Side-chain replacements in an antibody Fv designed against the RNA helicase DbpA

Target, from the ATP-dependent RNA helicase DbpA of Pseudomonadota: MGSEPEWHTLGSLQSGNEAPLVPPMVTLQILGGRKEKIRPGDVLGALTGEAGFTREQVGKITVTDQSTYVAVARDIAADAVRKLSAGKVKGKVVKVRALRD

Starting Fv: VH: QVQLVESGGGVVRPGRSLRLSCAASGFTLSKYHMNWVRQAPGKGLEWVAYINPKGDVKYYRDSVKGRFTISRDDSKNTLYLQMNSLRTEDTAVYYCAREGYGGSSDSSRELGMDVWGLGTTVTVSS VL: DIVMTQSPLSLSVTPGEPASISCRSSQSLLHGGELYLLDWYLQKPGHSPQLLIYLVSERASGVPDRFSGSGSGTEYTLKISRVEAEDVGVYYCMQWVKYPETFGQGTKLEIK

This is the structural model for those sequences.
């Protein structure tokens, strides 16, 4: 969950908002982790390599035994799910979904 | 064979312009993050400019910002560096470099600048 | 800008002996909670640079296992367990956590 915007960001429909009312990052879950020998660098490489996203669009990466979580910029989240699901992470086809905020 | 070949260097006076080209073969240039890196005579490596695969994000070192423009022509599989208002401190060998995102069919992706061109020399002297 | 400082700037090594090159950054190279965005490049005499190590410790394709990297935060080390004649050249560390991307000054390795 991202942080709430400052008061002045609630200004138009949004009553003077200068920032989004939703978190700037979305967490993706990759079904695969340490048991598949996935490392944080493999996730960064999959997103910034063949998928073509910039490093700034990729945030925190957490690898657990069975799942991997990666924060991505909200505006690329759907595209990232599609590209990771269609491609490979650590040479393996993986299932990927965006988590609800 | 994966290869990058720079061209367009030369000897020019300060204030003049040059356009460097970097022809890519063996891979599709627009799928990769690309960089220009330069090396002044007897000196170390200095990053100059970057362009992302989509082509809509570009970064420059401060000393060249406003004078140099990175671009590419995907139909020619060629990266460019337009260098305007050249200064003597721009004298260097200029390399284009590809940021890697793939190894062999069985390996993890490599990051970092995994393919470098041969370099082209720019000399700016009065 | 992040300043990358290498030490030593030059070293002369007897073949078969180990070598160690350090690289210090002016601020942390941490990205994404666990990654440090630090690479090593080798430029052999008369050649273009080549990627040696990425992400602190990952060897690039074709790099012999006598090369190893380690470190975190602001301090990083490249080690060669047994130097060979083909290892001669200038070694550069490079950070890519923030633009502008920056290299260390280089460490020239020579054979005694």
């Amino acid at each position: 969950m991202g942080s709430e915007p400052e008061w002045h960001t609630l200004g138009s429909l949004q009553s003077g908002n200068e920032a989004p009312l939703v978190p700037p990052m979305v967490t993706l879950q990759i079904l695969g982790g340490r048991k598949e020998k996935i490392r944080p660098g493999d996730v960064l490489g999959a997103l910034t390599g063949e998928a073509g996203f910039t490093r700034e669009q990729v945030g925190k990466i957490t690898v657990t035994d069975q799942s991997t979580y990666v924060a991505v910029a909200r505006d690329i989240a759907a595209d990232a799910v599609r590209k990771l699901s269609a491609g490979k992470v650590k040479g393996k086809v993986v299932k990927v979904r965006a988590l609800r905020d | 064979q994966v290869q990058l070949v720079e061209s367009g260097g030369g000897v020019v006076r300060p204030g003049r312009s040059l356009r460097l080209s970097c022809a890519a073969s063996g891979f599709t240039l627009s799928k990769y993050h690309m960089n220009w890196v330069r090396q002044a005579p007897g000196k170390g490596l200095e990053w100059v400019a970057y362009i992302n695969p989509k082509g809509d994000v570009k970064y420059y070192r401060d000393s060249v910002k406003g004078r140099f423009t990175i671009s590419r022509d995907d139909s020619k599989n060629t990266l460019y560096l337009q260098m305007n208002s050249l200064r003597t401190e721009d004298t260097a060998v200029y390399y284009c470099a590809r940021e890697g995102y793939g190894g062999s069919s069985d390996s993890s992706r490599e990051l970092g600048m995994d393919v470098w061109g041969l370099g082209t020399t720019v000399t700016v002297s009065s | 800008d992040i300043v990358m400082t290498q030490s030593p700037l030059s070293l002369s090594v007897t073949p078969g002996e180990p070598a160690s090159i350090s690289c210090r950054s002016s601020q942390s190279l941490l990205h994404g909670g666990e990654l440090y965005l630090l690479d090593w490049y080798l430029q052999k005499p008369g050649h273009s640079p080549q990627l040696l190590i990425y992400l602190v410790s990952e060897r690039a394709s074709g790099v012999p296992d006598r090369f190893s990297g380690s470190g975190s935060g602001t301090e990083y080390t490249l080690k060669i367990s047994r130097v060979e004649a083909e290892d001669v050249g200038v070694y550069y560390c490079m950070q890519w956590v923030k633009y502008p991307e920056t290299f260390g000054q280089g460490t020239k390795l020579e054979i005694k």

The site comprised a glycine-rich helix (P40 to T48), the following loop, helical R55 and E56, and a strand (G59 to I61). All structures and binding effects described here were computed, and none was measured. Binder residues are prefixed VH or VL and numbered sequentially along each chain; unprefixed residues are the target's. Each mutant was made from the working design, the best so far.

VL V97L replaced a CDR-L3 valine that grazed R55. As a variant of the starting Fv, it was a weaker predicted binder. Leucine also grazed R55, so the contacts left the loss unexplained.

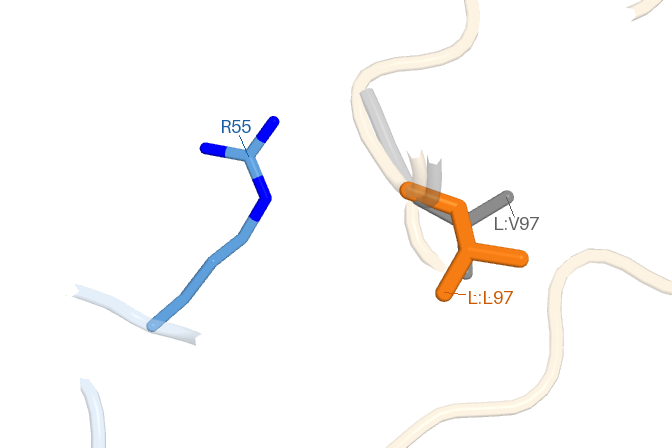
VL V97L beside R55, with the old side chain gray, the new one orange and target residues blue. Throughout, dashed lines are the polar contacts of just the one model drawn; the text follows the consensus of the predictions, so the two can differ.

VH L111I, VL L35I and VL V97W were examined together. The CDR-H3 leucine had rested on G45, the CDR-L1 leucine on P40, G41 and L44, and the valine lightly on R55. Predicted binding was greatly diminished. No reliable pose emerged, and no single replacement could be blamed.

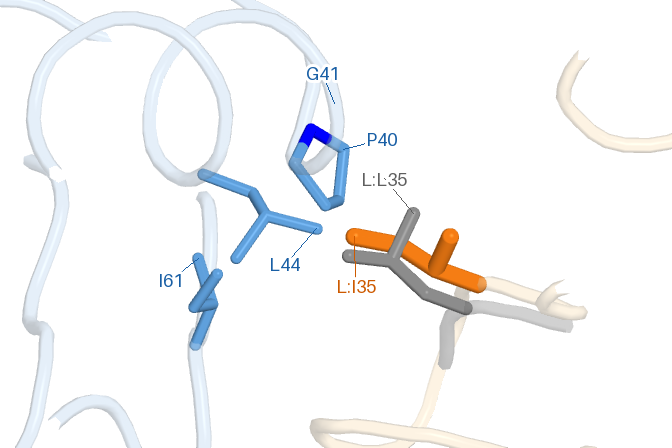
VL L35I with P40, G41, L44 and I61.

VL H31F replaced a CDR-L1 histidine hydrogen-bonded to the backbones of R55 and V58. It made the Fv bind better in the prediction and entered the working design. Phenylalanine lay against L44, R55 and V58, and VH Y59 gained contact with E56. Nonpolar packing probably outweighed the lost hydrogen bonds.

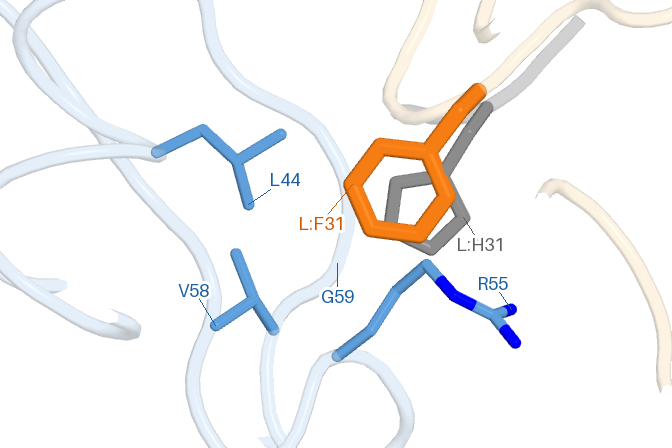
VL H31F with L44, R55, V58 and G59.

VH N52R, VH E110Y and VH L111F changed a CDR-H2 asparagine touching T54, a CDR-H3 glutamate without lasting contact, and the leucine now against L44 and G45. The computed verdict was reduced binding. Arginine added a hydrogen bond to Q57, tyrosine stayed unengaged, and phenylalanine also reached G41; these contacts did not explain the decline.

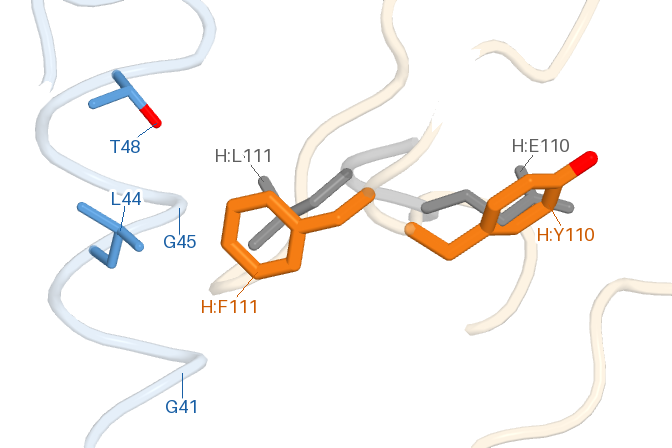
VH L111F and VH E110Y with G41, L44, G45 and T48.

VH P53I replaced a CDR-H2 proline lying against G52. This variant of the working design was predicted to be a weaker binder. Isoleucine still met G52, while VH G102 and VH G103 gained backbone hydrogen bonds to A46 and K90, respectively. Proline's rigidity may have been useful in this background.

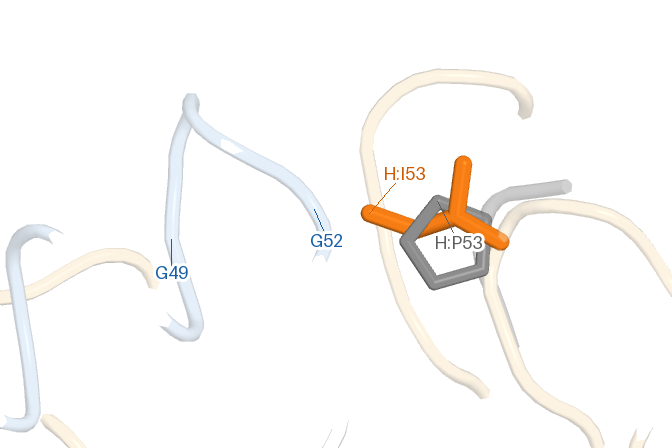
VH P53I with G49 and G52.

Next examined were VH G102S, VH E110Y and VL E58D. The CDR-H3 glycine had skimmed G45, G49 and E50, VH E110 had no steady partner, and VL E58 in CDR-L2 formed a salt bridge with R39. Modelled binding was essentially unaffected, and the mutant was not kept. Aspartate preserved the bridge while serine and tyrosine held no contact, plausibly explaining the tolerance.

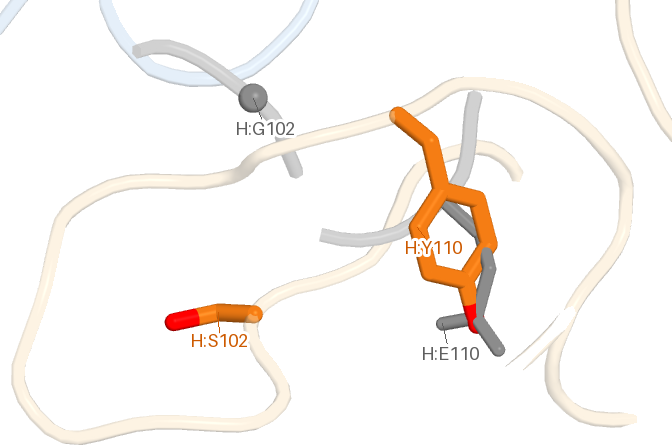
VH G102S and VH E110Y, with the old binder laid onto the new pose and no target residue near enough to draw.

VH N52R alone replaced the asparagine against T54. It made the Fv bind far worse in the model. Arginine retained T54 and hydrogen-bonded to Q57, and VH H33 gained packing against T48. Accommodating a long, charged side chain may have cost more than these contacts returned.

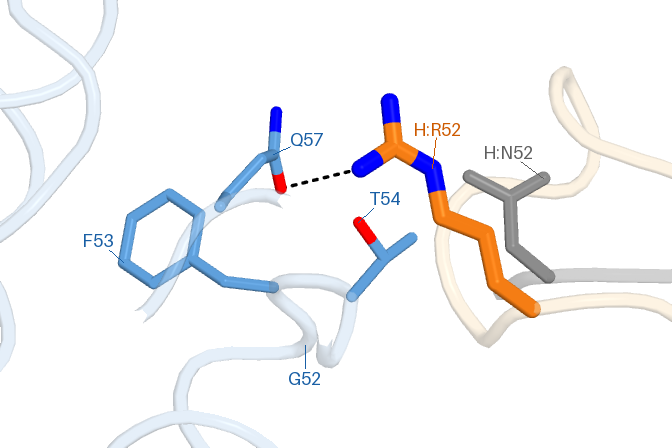
VH N52R with G52, F53, T54 and Q57.

VH N52R, VH P53I and VH E110Y altered the neighbors of T54 and G52 and the unengaged glutamate. The predicted verdict was sharply reduced binding. Arginine again met T54 and Q57, isoleucine only brushed G49 and G52, tyrosine remained free, and VH H33 reached G52. Given its effect alone, arginine was the likeliest cause.

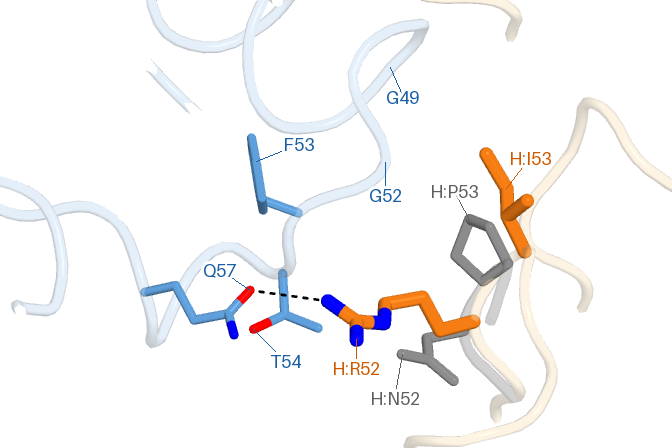
VH N52R and VH P53I with G49, G52, F53, T54 and Q57.

VH L111F alone replaced the leucine on L44 and G45. The mutant was computed to be about as effective a binder as the working design, which stayed unchanged. The ring additionally covered G41, but VH Y101 lost its packing against E50, perhaps cancelling the gain.

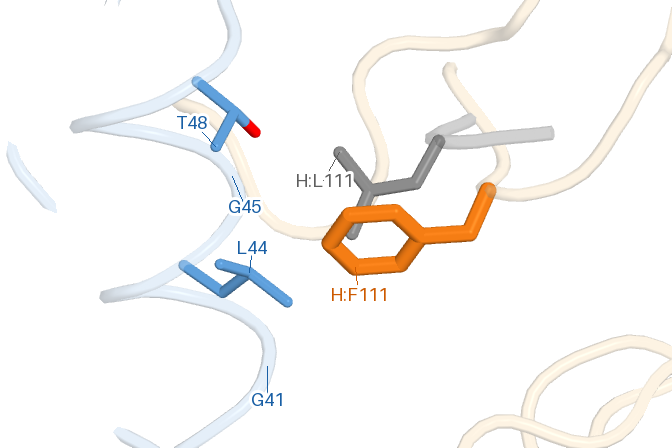
VH L111F with G41, L44, G45 and T48.

VH L111Y and VL K98E were examined next, changing that same leucine and a CDR-L3 lysine marginally touching R55. Predicted binding was diminished. Tyrosine kept the leucine's contacts and hydrogen-bonded to the G41 and G45 backbones, glutamate only skimmed R55, and VH Y101 again lost E50. Either hydroxyl burial or the charge reversal might have been responsible.

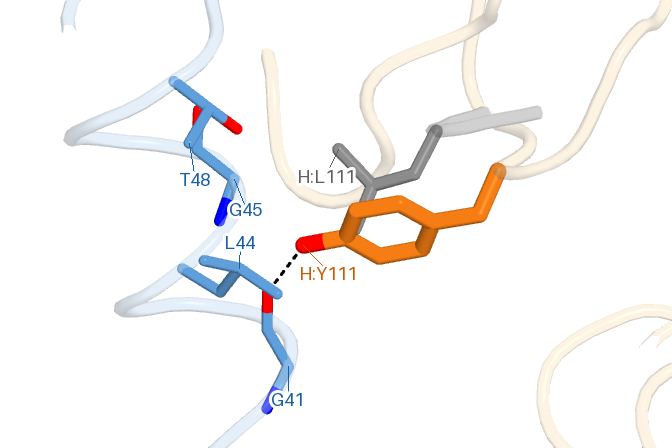
VH L111Y with G41, L44, G45 and T48.

VH P53K and VL L37N replaced the proline on G52 and a CDR-L1 leucine bordering L44 and R55. Together they were predicted to make the Fv bind far worse. The complex could not be modelled confidently, leaving the cause unresolved.

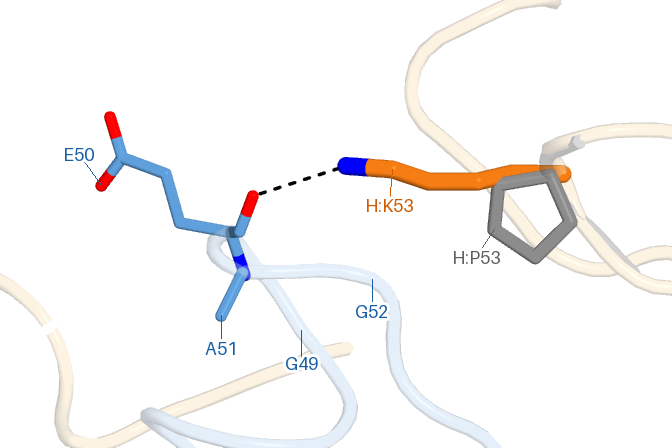
VH P53K with G49, E50, A51 and G52.

VH G102S, VL G32A and VL E101L came together. The VH glycine had skimmed G45, G49 and E50, the CDR-L1 glycine shared a backbone hydrogen bond with I61, and the CDR-L3 glutamate lacked a steady partner. The computed verdict was improved binding, and all three were carried forward. Serine settled against G45, alanine kept the hydrogen bond while contacting K60 and I61, and leucine grazed R55; VH Y59 lost E56. Small additions probably tightened the fit, although none could be credited individually.

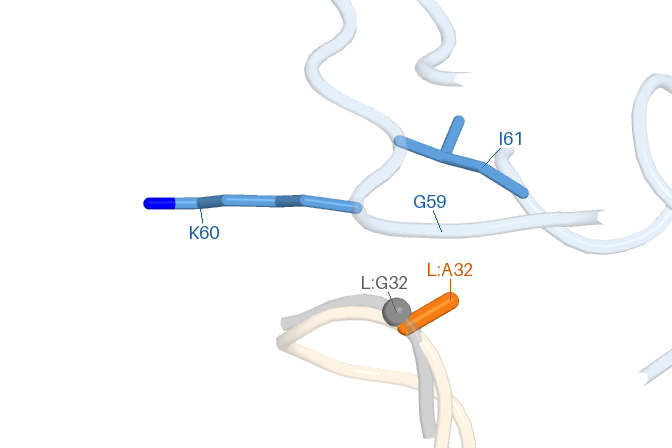
VL G32A with G59, K60 and I61.

VH P53I and VH L111F replaced residues then resting on G52 and G45, respectively. This variant was a stronger predicted binder and became the working design. Isoleucine met G49, and phenylalanine spanned G41, L44 and G45. VH Y101 gained contact with G45, and VH G103 a backbone hydrogen bond with K90. Against this, VH K54 approached the like-charged K83, and VH H33 lost F53, VH N52 lost T54 and VL E58 lost R39. Neither replacement had helped alone, so the benefit presumably depended on their pairing or the updated background.

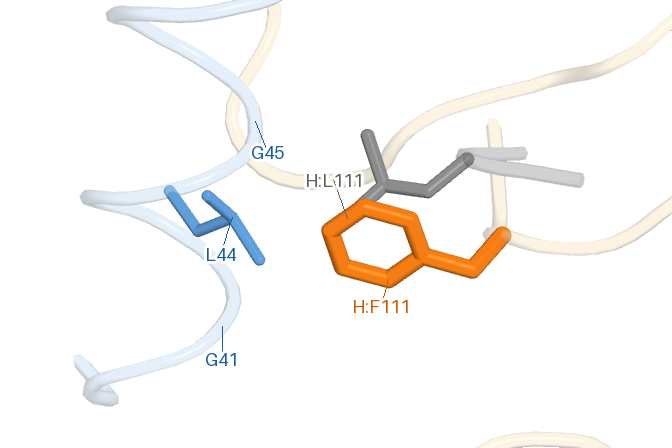
VH L111F with G41, L44 and G45.

VH G103Y, VH D106R and VL L37V were then examined. In CDR-H3, the glycine had bonded to the K90 backbone and the aspartate was unengaged; the VL leucine bordered L44 and R55. Modelled binding was greatly diminished. The pose shifted, tyrosine and valine held no contact, and arginine merely brushed K90. Contacts with F53, T54 and E56 returned, but VH Y101 lost G45, and VH S104 and VH S105 lost their respective hydrogen bonds to G91 and E50. Disturbance of CDR-H3 probably contributed.

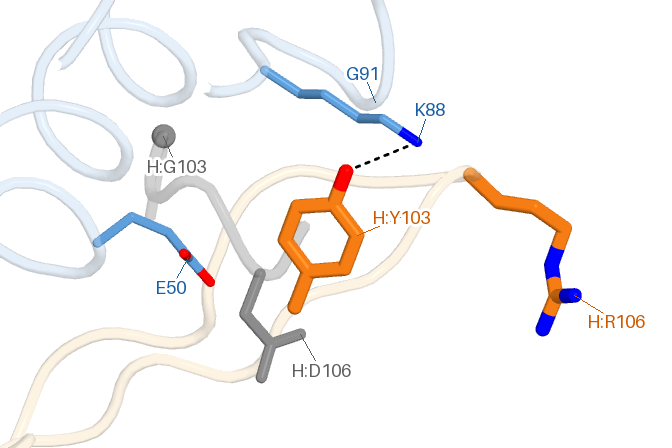
VH G103Y and VH D106R with E50, K88 and G91, the old binder laid onto the new pose.

VL L37I alone changed the leucine bordering L44 and R55. It made the Fv bind far worse by prediction. Isoleucine grazed only R55. VL E58 regained R39 and VH K54 left K83, but the hydrogen bonds from VH G103 to K90 and VH S105 to E50 disappeared. Leucine's shape may therefore have supported CDR-H3 indirectly.

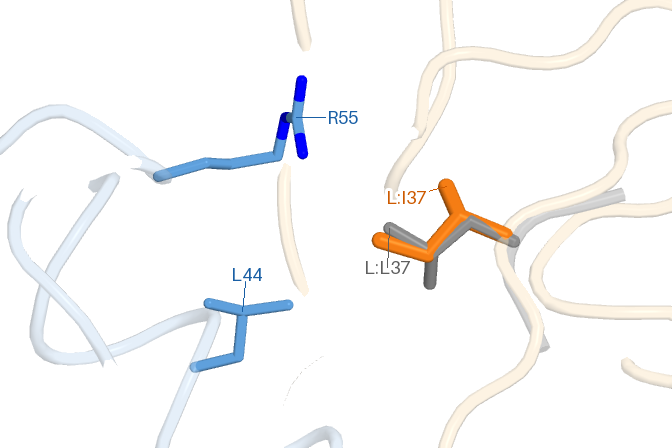
VL L37I with L44 and R55.

VH G103E, VH S104D and VL E34F replaced CDR-H3 residues bonded to the K90 and G91 backbones and a CDR-L1 glutamate against P40. The predicted verdict was severely reduced binding. In a shifted pose, the new glutamate pressed against E50, aspartate only skimmed K88 and G91, and VH S105 lost E50. Charge repulsion and lost hydrogen bonds probably outweighed phenylalanine's packing against P40, I61 and T62 and a new salt bridge from VH K31 to E50.

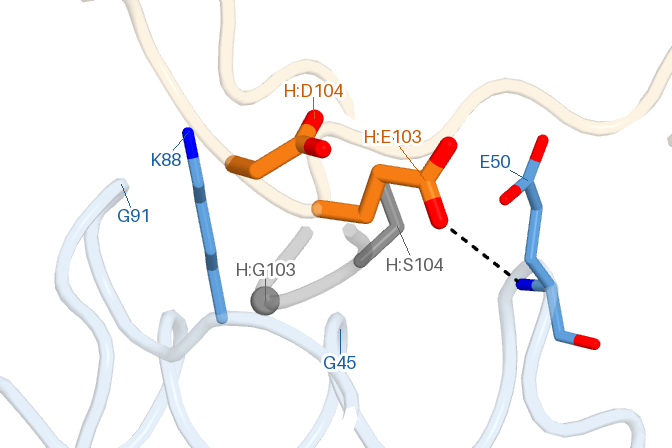
VH G103E and VH S104D with G45, E50, K88 and G91, the old binder laid onto the new pose.

The best design carried VH P53I, VH G102S, VH L111F, VL H31F, VL G32A and VL E101L. It had a confidently modelled interface and was predicted to bind far better than the start.

Final Fv: VH: QVQLVESGGGVVRPGRSLRLSCAASGFTLSKYHMNWVRQAPGKGLEWVAYINIKGDVKYYRDSVKGRFTISRDDSKNTLYLQMNSLRTEDTAVYYCAREGYSGSSDSSREFGMDVWGLGTTVTVSS VL: DIVMTQSPLSLSVTPGEPASISCRSSQSLLFAGELYLLDWYLQKPGHSPQLLIYLVSERASGVPDRFSGSGSGTEYTLKISRVEAEDVGVYYCMQWVKYPLTFGQGTKLEIK

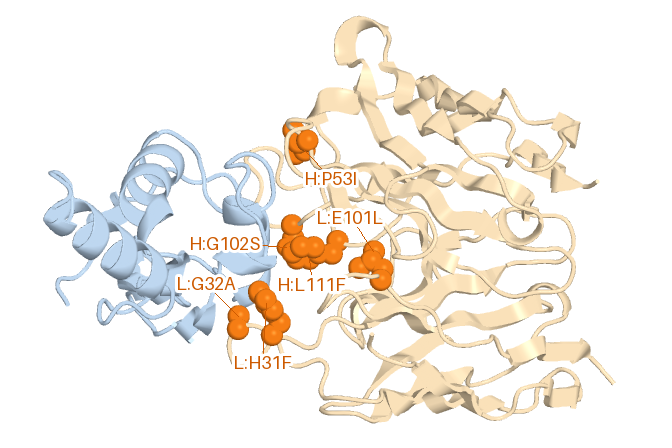
The final complex, with the target pale blue, the binder pale orange and side chains differing from the start as orange spheres.

Overall, the predictions favored nonpolar cover from P40 to G45 and around R55, supplied by VL F31, VL L35, VL W96, VL Y99, VH Y101 and VH F111; the last helped only alongside VH I53 in the later background. They also favored hydrogen bonds to the target backbone, from VH H33 to T48, VL W96 to R55, and the small VL A32, VH G103 and VH S104 to I61, K90 and G91, respectively. E50 was suited by a donor at VH S105 and a positive charge at VH R109. The predictions disfavored VH N52R, VL V97L and even conservative change at VL L37, and, from combined mutants only, bulky or acidic replacements of VH G103.